# Fitting an antibody to a charged Roadblock/LAMTOR2 surface

A surface that mixes arginines and glutamates with exposed backbone and small hydrophobic patches poses a chemical problem: a binder must cover the greasy parts while compensating the polar groups it pulls out of water. Here that surface belonged to a bacterial Roadblock/LAMTOR2 domain-containing protein, and the binder was an antibody Fv.

Target sequence: MAETVGPARAGTEEAMDAAIIEEYAQKLRSAGAGASLVLLTRGGHELPARDVRTARDLVHLTHDGSETVVLQSEIVGIRLQGAGGVASKMGF

Starting Fv: VH: EVQLVQSGAEVKKPGESLKISCKGSGYSVTNSLIGWVRQMPGKGLEWMGIIVLQNSIIRYSPSFQGQVTISADKSITTAYLQWSSLKASDTAMYYCARENLSIGYQYHHWGQGTLVTVSS VL: DIVMTQTPLSSPVTLGQPASISCRSSQSVVNYWGDIHLYWLQQRPGQPPRLLIYEGSNRYSGVPDRFSGSGAGTDFTLKISRVEAEDVGVYYCMQDLRAPDTFGGGTKVEIK

This is the structural model for those sequences.
């Protein structure tokens, strides 16, 4: 089940803080095999990642052997997707 | 086995254009950044900017934004630093350096430098 | 910009004696995970810079064990336990956590 970053919507036109991206990268590393992150860009594109690193206002993403680098300023949202056993909490 | 070989020294006059190169070998373009560093005579190191070889994302130091152009031709693993109109104050040694994003080791490979002399 | 301040500016040293170089950053160069984005470079006379220490304290391949890096947060130190003639040159700290990448002003190590 995916975990969505809800509070990031309060600043949806502002770039996501690198610390939040790093926090979710750490959550990914703890979530076990099959988990991934999905990063949302300003243009509405979704970027999957099984590993994420940040430095120098760049975000380096790795997914299934592919590497992608994007500007941190393009990232406006992030969610964690798990495989098996991880449930998301939906609204009431 | 990683090598960065820069183009040769240049002697130019103010107002002339110039493009210097940094040709690399022994590494993958998909996870490489090439940075450019200036060293004015008798001075320290200054970061000019970087280019991500995979997709040509460029980041300039604010001090160099609009003053130079960084580019690359990833088919031959070569980065470029370019001036449209040189000034005497551009006289310096210019280094390129490669960074591997995947392992977090930064600036571990350096070119030999290109001396650019701009004088009337 | 993260400002990197090195001291001393010049370090004349007797052969075989230690040298110690300080680098202070205007803000932390350590990311959320504790990764240290602090590096030490050596530039011998007439040569390009070369990497000595990465991540604050790790010696790069081929760097003699007389070089050691230490520090945390905003304060870092490079030590040369016994200076040799080949150690003459200028030493720079640098950070790559936040653009623009920035270097310290350099410390010249020379034999007196």
């Amino acid at each position: 089940m995916a975990e969505t970053v809800g509070p990031a919507r309060a600043g949806t036109e502002e770039a996501m803080d690198a610390a939040i991206i790093e926090e979710y990268a750490q959550k990914l590393r703890s979530a076990g095999a099959g988990a991934s992150l999905v990063l949302l860009t300003r243009g509405g594109h979704e970027l999957p990642a099984r590993d994420v690193r940040t430095a120098r206002d760049l975000v380096h993403l790795t997914h299934d052997g592919s590497e992608t680098v994007v500007l941190q300023s393009e990232i406006v949202g992030i969610r964690l997707q798990g495989a098996g056993g991880v449930a998301s909490k939906m609204g009431f | 086995e990683v090598q960065l070989v820069q183009s040769g020294a240049e002697v130019k006059k103010p107002g002339e254009s110039l493009k210097i190169s940094c040709k690399g070998s022994g590494y993958s373009v998909t996870n490489s950044l090439i940075g450019w560093v200036r060293q004015m005579p008798g001075k320290g190191l200054e970061w000019m900017g970087i280019i991500v070889l995979q997709n040509s994302i460029i980041r300039y130091s604010p001090s160099f934004q609009g003053q130079v152009t960084i580019s690359a031709d990833k088919s031959i693993t070569t980065a470029y630093l370019q001036w449209s109109s040189l000034k005497a104050s551009d006289t310096a040694m210019y280094y390129c350096a490669r960074e591997n994003l995947s392992i977090g080791y930064q600036y571990h490979h350096w070119g030999q430098g290109t001396l650019v002399t701009v004088s009337s | 910009d993260i400002v990197m301040t090195q001291t001393p500016l010049s370090s004349p040293v007797t052969l075989g004696q230690p040298a110690s170089i300080s680098c202070r950053s205007s803000q932390s160069v350590v990311n959320y995970w504790g990764d240290i984005h602090l590096y030490w470079l050596q530039q011998r006379p007439g040569q390009p810079p070369r990497l000595l220490i990465y991540e604050g304290s790790n010696r790069y391949s081929g760097v003699p064990d007389r070089f050691s890096g230490s520090g945390a947060g905003t304060d870092f130190t490079l030590k040369i336990s016994r200076v040799e003639a080949e150690d003459v040159g200028v030493y720079y700290c640098m950070q790559d956590l936040r653009a623009p990448d920035t270097f310290g002003g350099g410390t010249k190590v020379e034999i007196k």

All structures and outcomes were computed rather than measured, so each verdict on binding is a prediction from a modelled interface. Numbering runs sequentially along each chain, and each mutant was made from the incumbent, the best design so far.

## 1. Heavy-chain 105, light-chain 96

The mutations were heavy-chain tyrosine 105 to phenylalanine and light-chain aspartate 96 to asparagine. The tyrosine, in CDR-H3, had no steady contact, while the aspartate, in CDR-L3, formed a salt bridge with target Arg56.

The modelled interface improved, and this mutant became the incumbent. The phenylalanine lay against target Arg53, Thr54, Ala55 and His60, and the asparagine stayed against Arg56 without the bridge. The ring's new packing may have outweighed the lost charge pair, though neither mutation was tested alone.

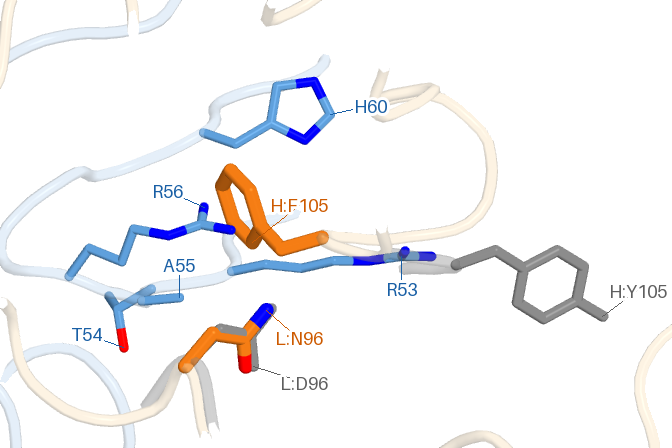
Heavy-chain tyrosine 105 to phenylalanine and light-chain aspartate 96 to asparagine, with the old binder laid onto the new pose, old side chains gray, new ones orange, and target Arg53, Arg56 and His60 blue. Only one of the repeated predictions is pictured each time, with dashes for its possible hydrogen bonds; a bond that most other predictions lack is treated as absent in the text.

## 2. Heavy-chain 33 and 54

This mutant changed heavy-chain leucine 33 to glutamate and glutamine 54 to histidine. The leucine grazed target Arg56 and Leu58; the glutamine hydrogen-bonded to the backbone of target Glu67 and Val69.

The pair was predicted to impair binding severely. No reliable pose emerged, so burying a charge and disrupting the backbone bonds remained only possible explanations.

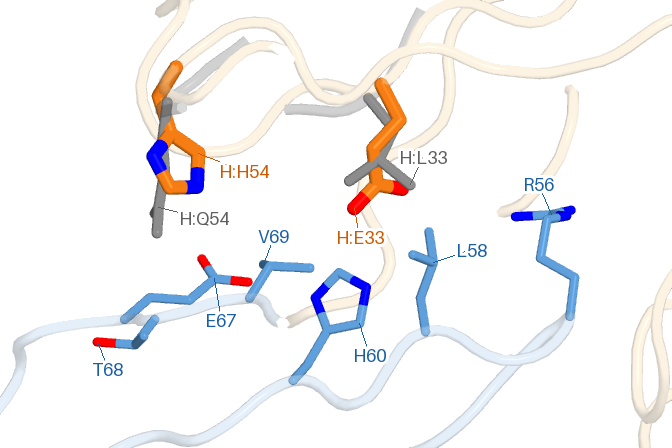
Heavy-chain leucine 33 to glutamate and glutamine 54 to histidine, with target Arg56, Leu58, Glu67 and Val69.

## 3. Heavy-chain 105, light-chain 96

Next came heavy-chain phenylalanine 105 to tyrosine and light-chain asparagine 96 to valine. The ring had covered target Arg53 through Ala55 and His60, and the asparagine had rested against target Arg56.

The modelled interface deteriorated. Valine still touched Arg56, but tyrosine made no steady contact. Lost ring packing plausibly contributed, although the valine could have shared the blame.

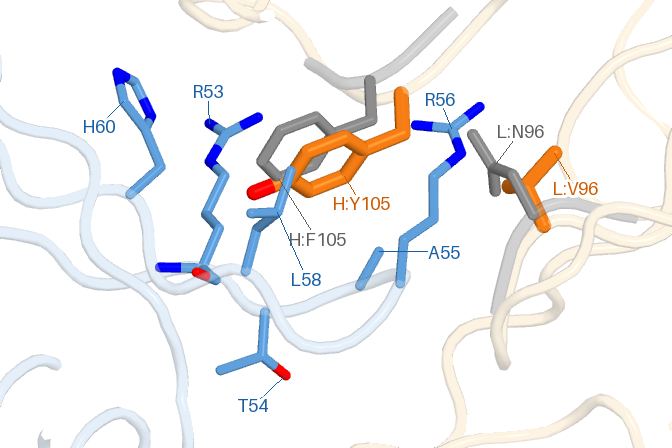
Heavy-chain phenylalanine 105 to tyrosine and light-chain asparagine 96 to valine, with target Arg53, Arg56 and His60.

## 4. Heavy-chain 107, light-chain 33

Heavy-chain tyrosine 107 to phenylalanine was paired with light-chain tryptophan 33 to serine. The tyrosine skimmed target Arg56, while the tryptophan, in CDR-L1, leaned on the target helix at Ala25, Gln26 and Arg29.

This mutant was expected to be a stronger binder, and both mutations were kept. The phenylalanine had no steady contact and the serine only brushed the helix, but light-chain Asn31 gained a hydrogen bond to target Glu22. Removing the bulky indole may have let the loop settle more favorably.

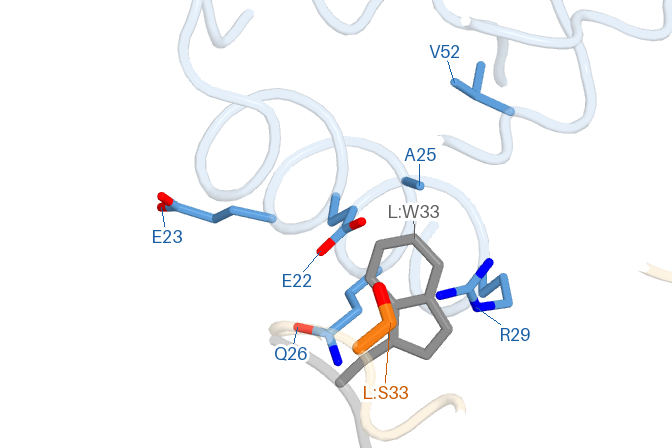
Light-chain tryptophan 33 to serine, with target Glu22, Ala25, Gln26 and Arg29.

## 5. Light-chain 33 and 101

The mutations were light-chain serine 33 to arginine and aspartate 101 to tyrosine. The serine lightly touched target Glu22, Gln26 and Arg29, and the aspartate formed a salt bridge with target Arg56.

A much weaker binder was expected, and its pose was uncertain. Placing a positive charge near Arg29 or replacing a partner of Arg56 with a large ring could each have been responsible.

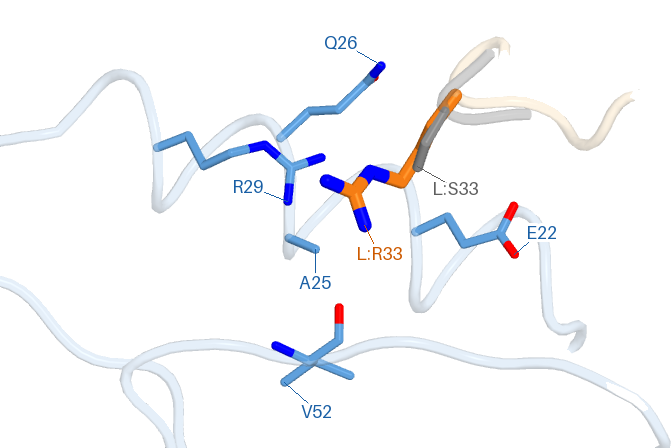
Light-chain serine 33 to arginine, laid onto the earlier design's pose, with target Glu22, Gln26 and Arg29.

## 6. Heavy-chain 105, light-chain 37

This mutant combined heavy-chain phenylalanine 105 to tyrosine with light-chain histidine 37 to tyrosine. The phenylalanine lay along target Arg53 through Ala55, while the histidine scarcely reached Thr54 and Ala55.

The pair was predicted to be harmless, and the incumbent stayed. Both tyrosines touched Ala55 and hydrogen-bonded to target backbone, the heavy-chain one at Arg53 and the light-chain one at Thr54. Heavy-chain position 105 could apparently accommodate a hydroxyl when the ring stayed engaged.

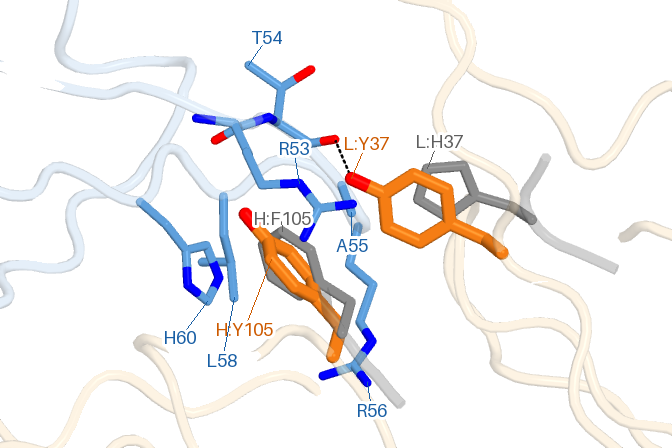
Heavy-chain phenylalanine 105 to tyrosine and light-chain histidine 37 to tyrosine, with target Arg53, Thr54 and Ala55.

## 7. Heavy-chain 103, light-chain 98

Heavy-chain isoleucine 103 to tyrosine came with light-chain arginine 98 to tryptophan. The old residues had glancing contacts with target Arg53 and Arg56, respectively.

Predicted binding hardly changed, and neither mutation was kept. Both rings remained just as peripheral, which probably left their extra surface with little to do.

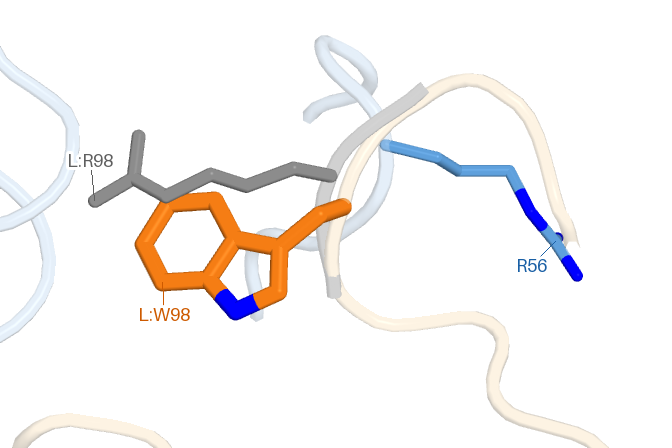
Light-chain arginine 98 to tryptophan, with target Arg56.

## 8. Light-chain 33 and 97

Here the mutations were light-chain serine 33 to alanine and leucine 97 to lysine. The serine brushed the target helix, and the leucine shared a backbone-to-backbone hydrogen bond with target Arg56.

Together they were predicted to be helpful, giving a new incumbent. Alanine packed against target Glu22 and bonded through its backbone to target Arg29, while lysine preserved the Arg56 bond. Light-chain His37 and Asn96 gained hydrogen bonds to the backbone of target Thr54 and Arg56, respectively, although light-chain Asn31 lost its bond to Glu22. Both loops may have seated better, with neither mutation clearly responsible.

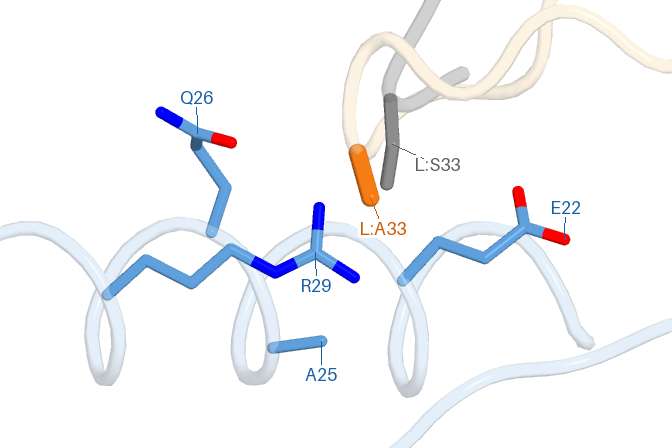
Light-chain serine 33 to alanine, with target Glu22 and Arg29.

## 9. Heavy-chain 101, light-chain 35

This mutant changed heavy-chain leucine 101 to methionine and light-chain aspartate 35 to asparagine. The leucine touched target His60, and the aspartate formed a salt bridge with target Arg29.

The combination was predicted to impair binding. Methionine added contact with target Val69 and a backbone hydrogen bond to His60, but asparagine had no steady partner. Losing the charge pair probably cost more than those additions returned.

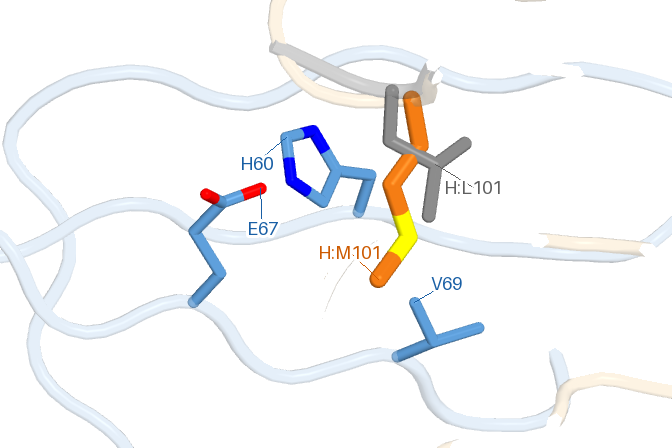
Heavy-chain leucine 101 to methionine, with target His60, Glu67 and Val69.

## 10. Heavy-chain 99, light-chain 31

Heavy-chain glutamate 99 to asparagine accompanied light-chain asparagine 31 to arginine. The glutamate formed a salt bridge with target Arg56; the original asparagine touched target Glu22 and hydrogen-bonded to Thr54.

This mutant was expected to be a weaker binder. Arginine kept both light-chain contacts, but the bridge vanished, as did hydrogen bonds from heavy-chain Gln54 and Ser102 to target Val69 and Glu67. That wider loosening may have mattered more than the bridge itself.

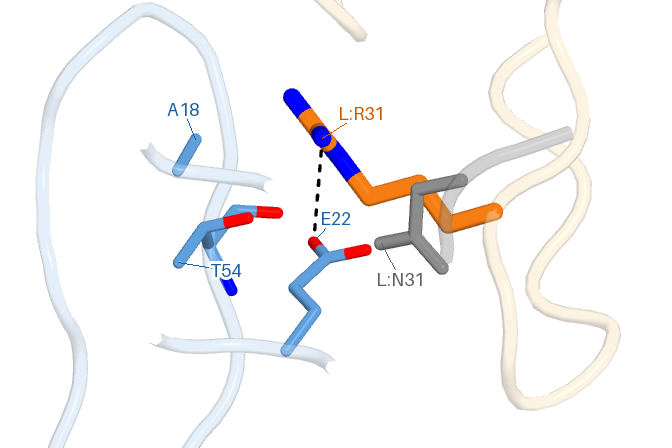
Light-chain asparagine 31 to arginine, with target Glu22 and Thr54.

## 11. Heavy-chain 31, light-chain 32

The mutations were heavy-chain asparagine 31 to threonine and light-chain tyrosine 32 to alanine. The asparagine grazed target Glu67, while the tyrosine touched target Ala19 and bonded through its backbone to Glu22.

The modelled interface held roughly level, leaving the incumbent in place. Threonine remained marginal, and alanine reproduced the tyrosine's contacts, suggesting that the ring was dispensable.

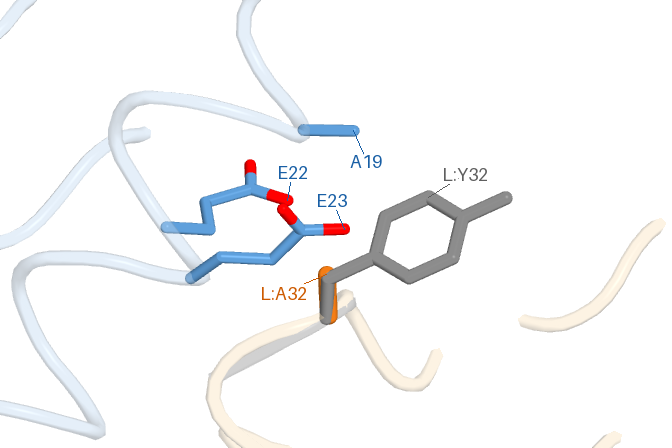
Light-chain tyrosine 32 to alanine, with target Ala19 and Glu22.

## 12. Light-chain 35 and 37

Next came light-chain aspartate 35 to threonine and histidine 37 to leucine. The aspartate paired with target Arg29, and the histidine bonded to the backbone of target Thr54 while touching Ala55.

The modelled interface deteriorated sharply. Both polar interactions disappeared, and light-chain Ala33 lost its hold on target Glu22 and Arg29. Threonine lacks the charge and leucine's side chain cannot hydrogen-bond, so CDR-L1 probably lost its anchoring to helix and strand together.

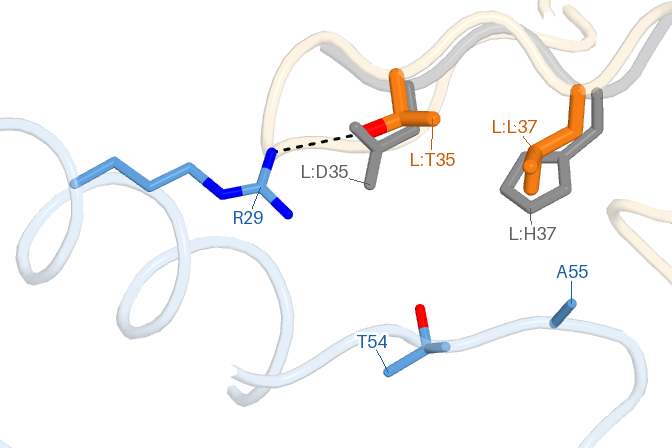
Light-chain aspartate 35 to threonine and histidine 37 to leucine, with target Arg29, Thr54 and Ala55.

## 13. Heavy-chain 52, light-chain 32

Heavy-chain valine 52 to tyrosine was paired with light-chain tyrosine 32 to methionine. The valine sat against target Val69, and the old tyrosine contacted target Ala19 and Glu22.

Little change in binding was predicted, so neither was retained. The new tyrosine added packing with target Thr68 and methionine with Glu22, but heavy-chain Gln54 and Ser102 lost their hydrogen bonds to the target strand. The gains and losses may have cancelled.

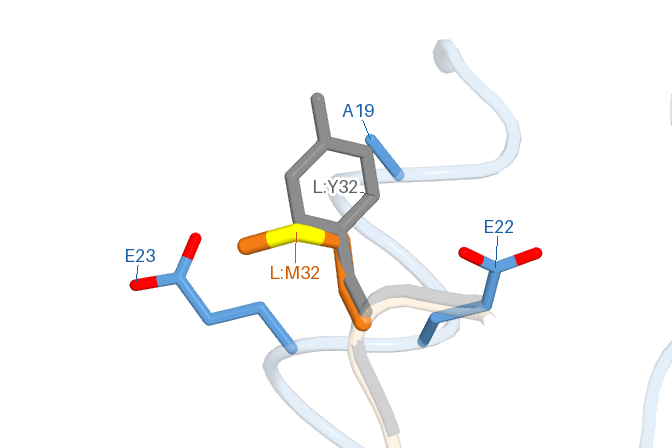
Light-chain tyrosine 32 to methionine, with target Ala19 and Glu22.

## 14. Heavy-chain 31, light-chain 32

This mutant changed heavy-chain asparagine 31 to lysine and light-chain tyrosine 32 to isoleucine. The asparagine just reached target Glu67, while the tyrosine met target Ala19 and Glu22.

The mutations were predicted to be harmless but did not displace the incumbent. Lysine packed against Glu67, and isoleucine extended its contacts to target Glu23 and Gln26. The contacts did not explain why no benefit followed.

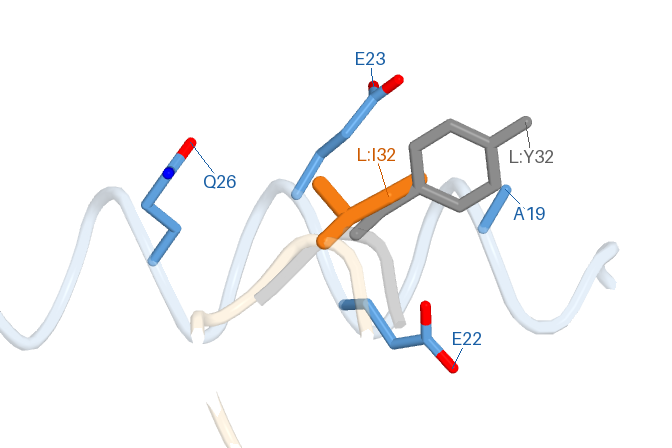
Light-chain tyrosine 32 to isoleucine, with target Ala19, Glu22, Glu23 and Gln26.

## 15. Light-chain 31 and 32

The mutations were light-chain asparagine 31 to glycine and tyrosine 32 to phenylalanine. Both old residues contacted target Glu22; the asparagine also bonded to target Thr54, and the tyrosine touched target Ala19.

This pairing was predicted to be harmful. Phenylalanine packed more broadly on the helix, but the Thr54 bond disappeared, and light-chain Ala33 and Asp35 both released target Arg29. Since the neighboring position had tolerated varied side chains, glycine was the likelier cause, perhaps by loosening the loop.

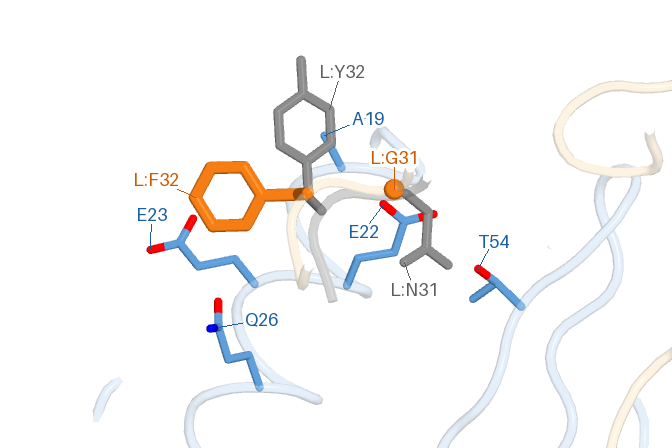
Light-chain asparagine 31 to glycine and tyrosine 32 to phenylalanine, with target Ala19, Glu22 and Thr54.

## 16. Heavy-chain 99 and 102

Heavy-chain glutamate 99 to threonine came with heavy-chain serine 102 to glutamate. The original glutamate paired with target Arg56, and the serine hydrogen-bonded to target Glu67.

Expected binding stayed about the same, and the incumbent remained. Threonine made no steady contact, the new glutamate merely rested against Glu67, and heavy-chain Leu101 gained a backbone hydrogen bond to target His60. This salt bridge thus seemed expendable here, perhaps because light-chain Asp101 still paired with Arg56.

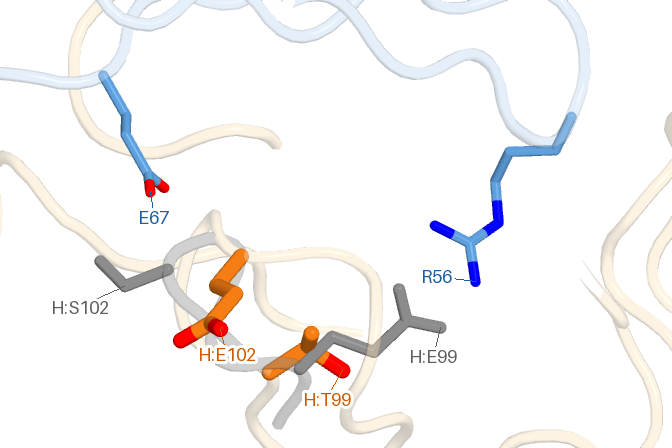
Heavy-chain glutamate 99 to threonine and serine 102 to glutamate, with target Arg56 and Glu67.

## The final incumbent

Mutant 8 was the best overall, expected to be a much stronger binder than the start, with moderate confidence in its modelled interface. It carried heavy-chain Phe105 and Phe107 and light-chain Ala33, Asn96 and Lys97.

Final Fv: VH: EVQLVQSGAEVKKPGESLKISCKGSGYSVTNSLIGWVRQMPGKGLEWMGIIVLQNSIIRYSPSFQGQVTISADKSITTAYLQWSSLKASDTAMYYCARENLSIGFQFHHWGQGTLVTVSS VL: DIVMTQTPLSSPVTLGQPASISCRSSQSVVNYAGDIHLYWLQQRPGQPPRLLIYEGSNRYSGVPDRFSGSGAGTDFTLKISRVEAEDVGVYYCMQNKRAPDTFGGGTKVEIK

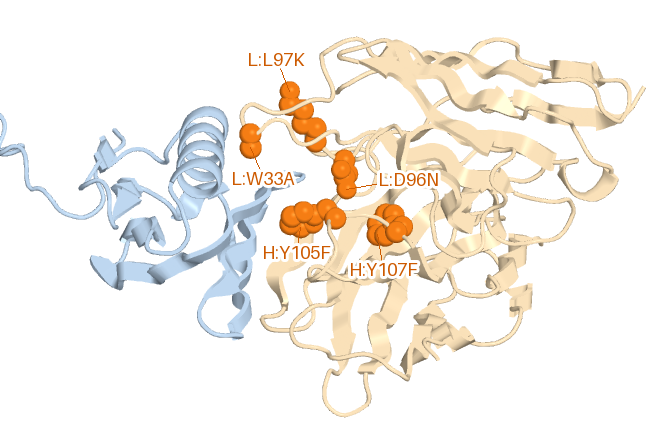
The whole final complex, with the target pale blue, the binder pale orange and side chains that differ from the start as orange spheres.

## What the predictions favored

The predictions favored surrounding target Arg56 with packing from heavy-chain Trp47 and Ile50, backbone bonds from light-chain positions 96 and 97, and a carboxylate at light-chain 101. Not every acidic partner appeared necessary.

Along the target strands, they favored an engaged aromatic ring at heavy-chain 105 and hydrogen-bonding side chains at heavy-chain 54 and light-chain 37. Heavy-chain Val52 and Ile57 covered the hydrophobic stretch from target Val69 to Leu71. At the helix, the preferred light chain had Asn31, a small residue at 33 and Asp35 facing target Arg29, while light-chain 32 was permissive.

Because mutations came in pairs, the warnings are inferences. The predictions argued against glycine at light-chain 31, neutralizing light-chain 35 or 101, bulk at light-chain 33, leucine at light-chain 37, and combining heavy-chain Glu33 with His54. Extra contacts at the rim brought little predicted benefit.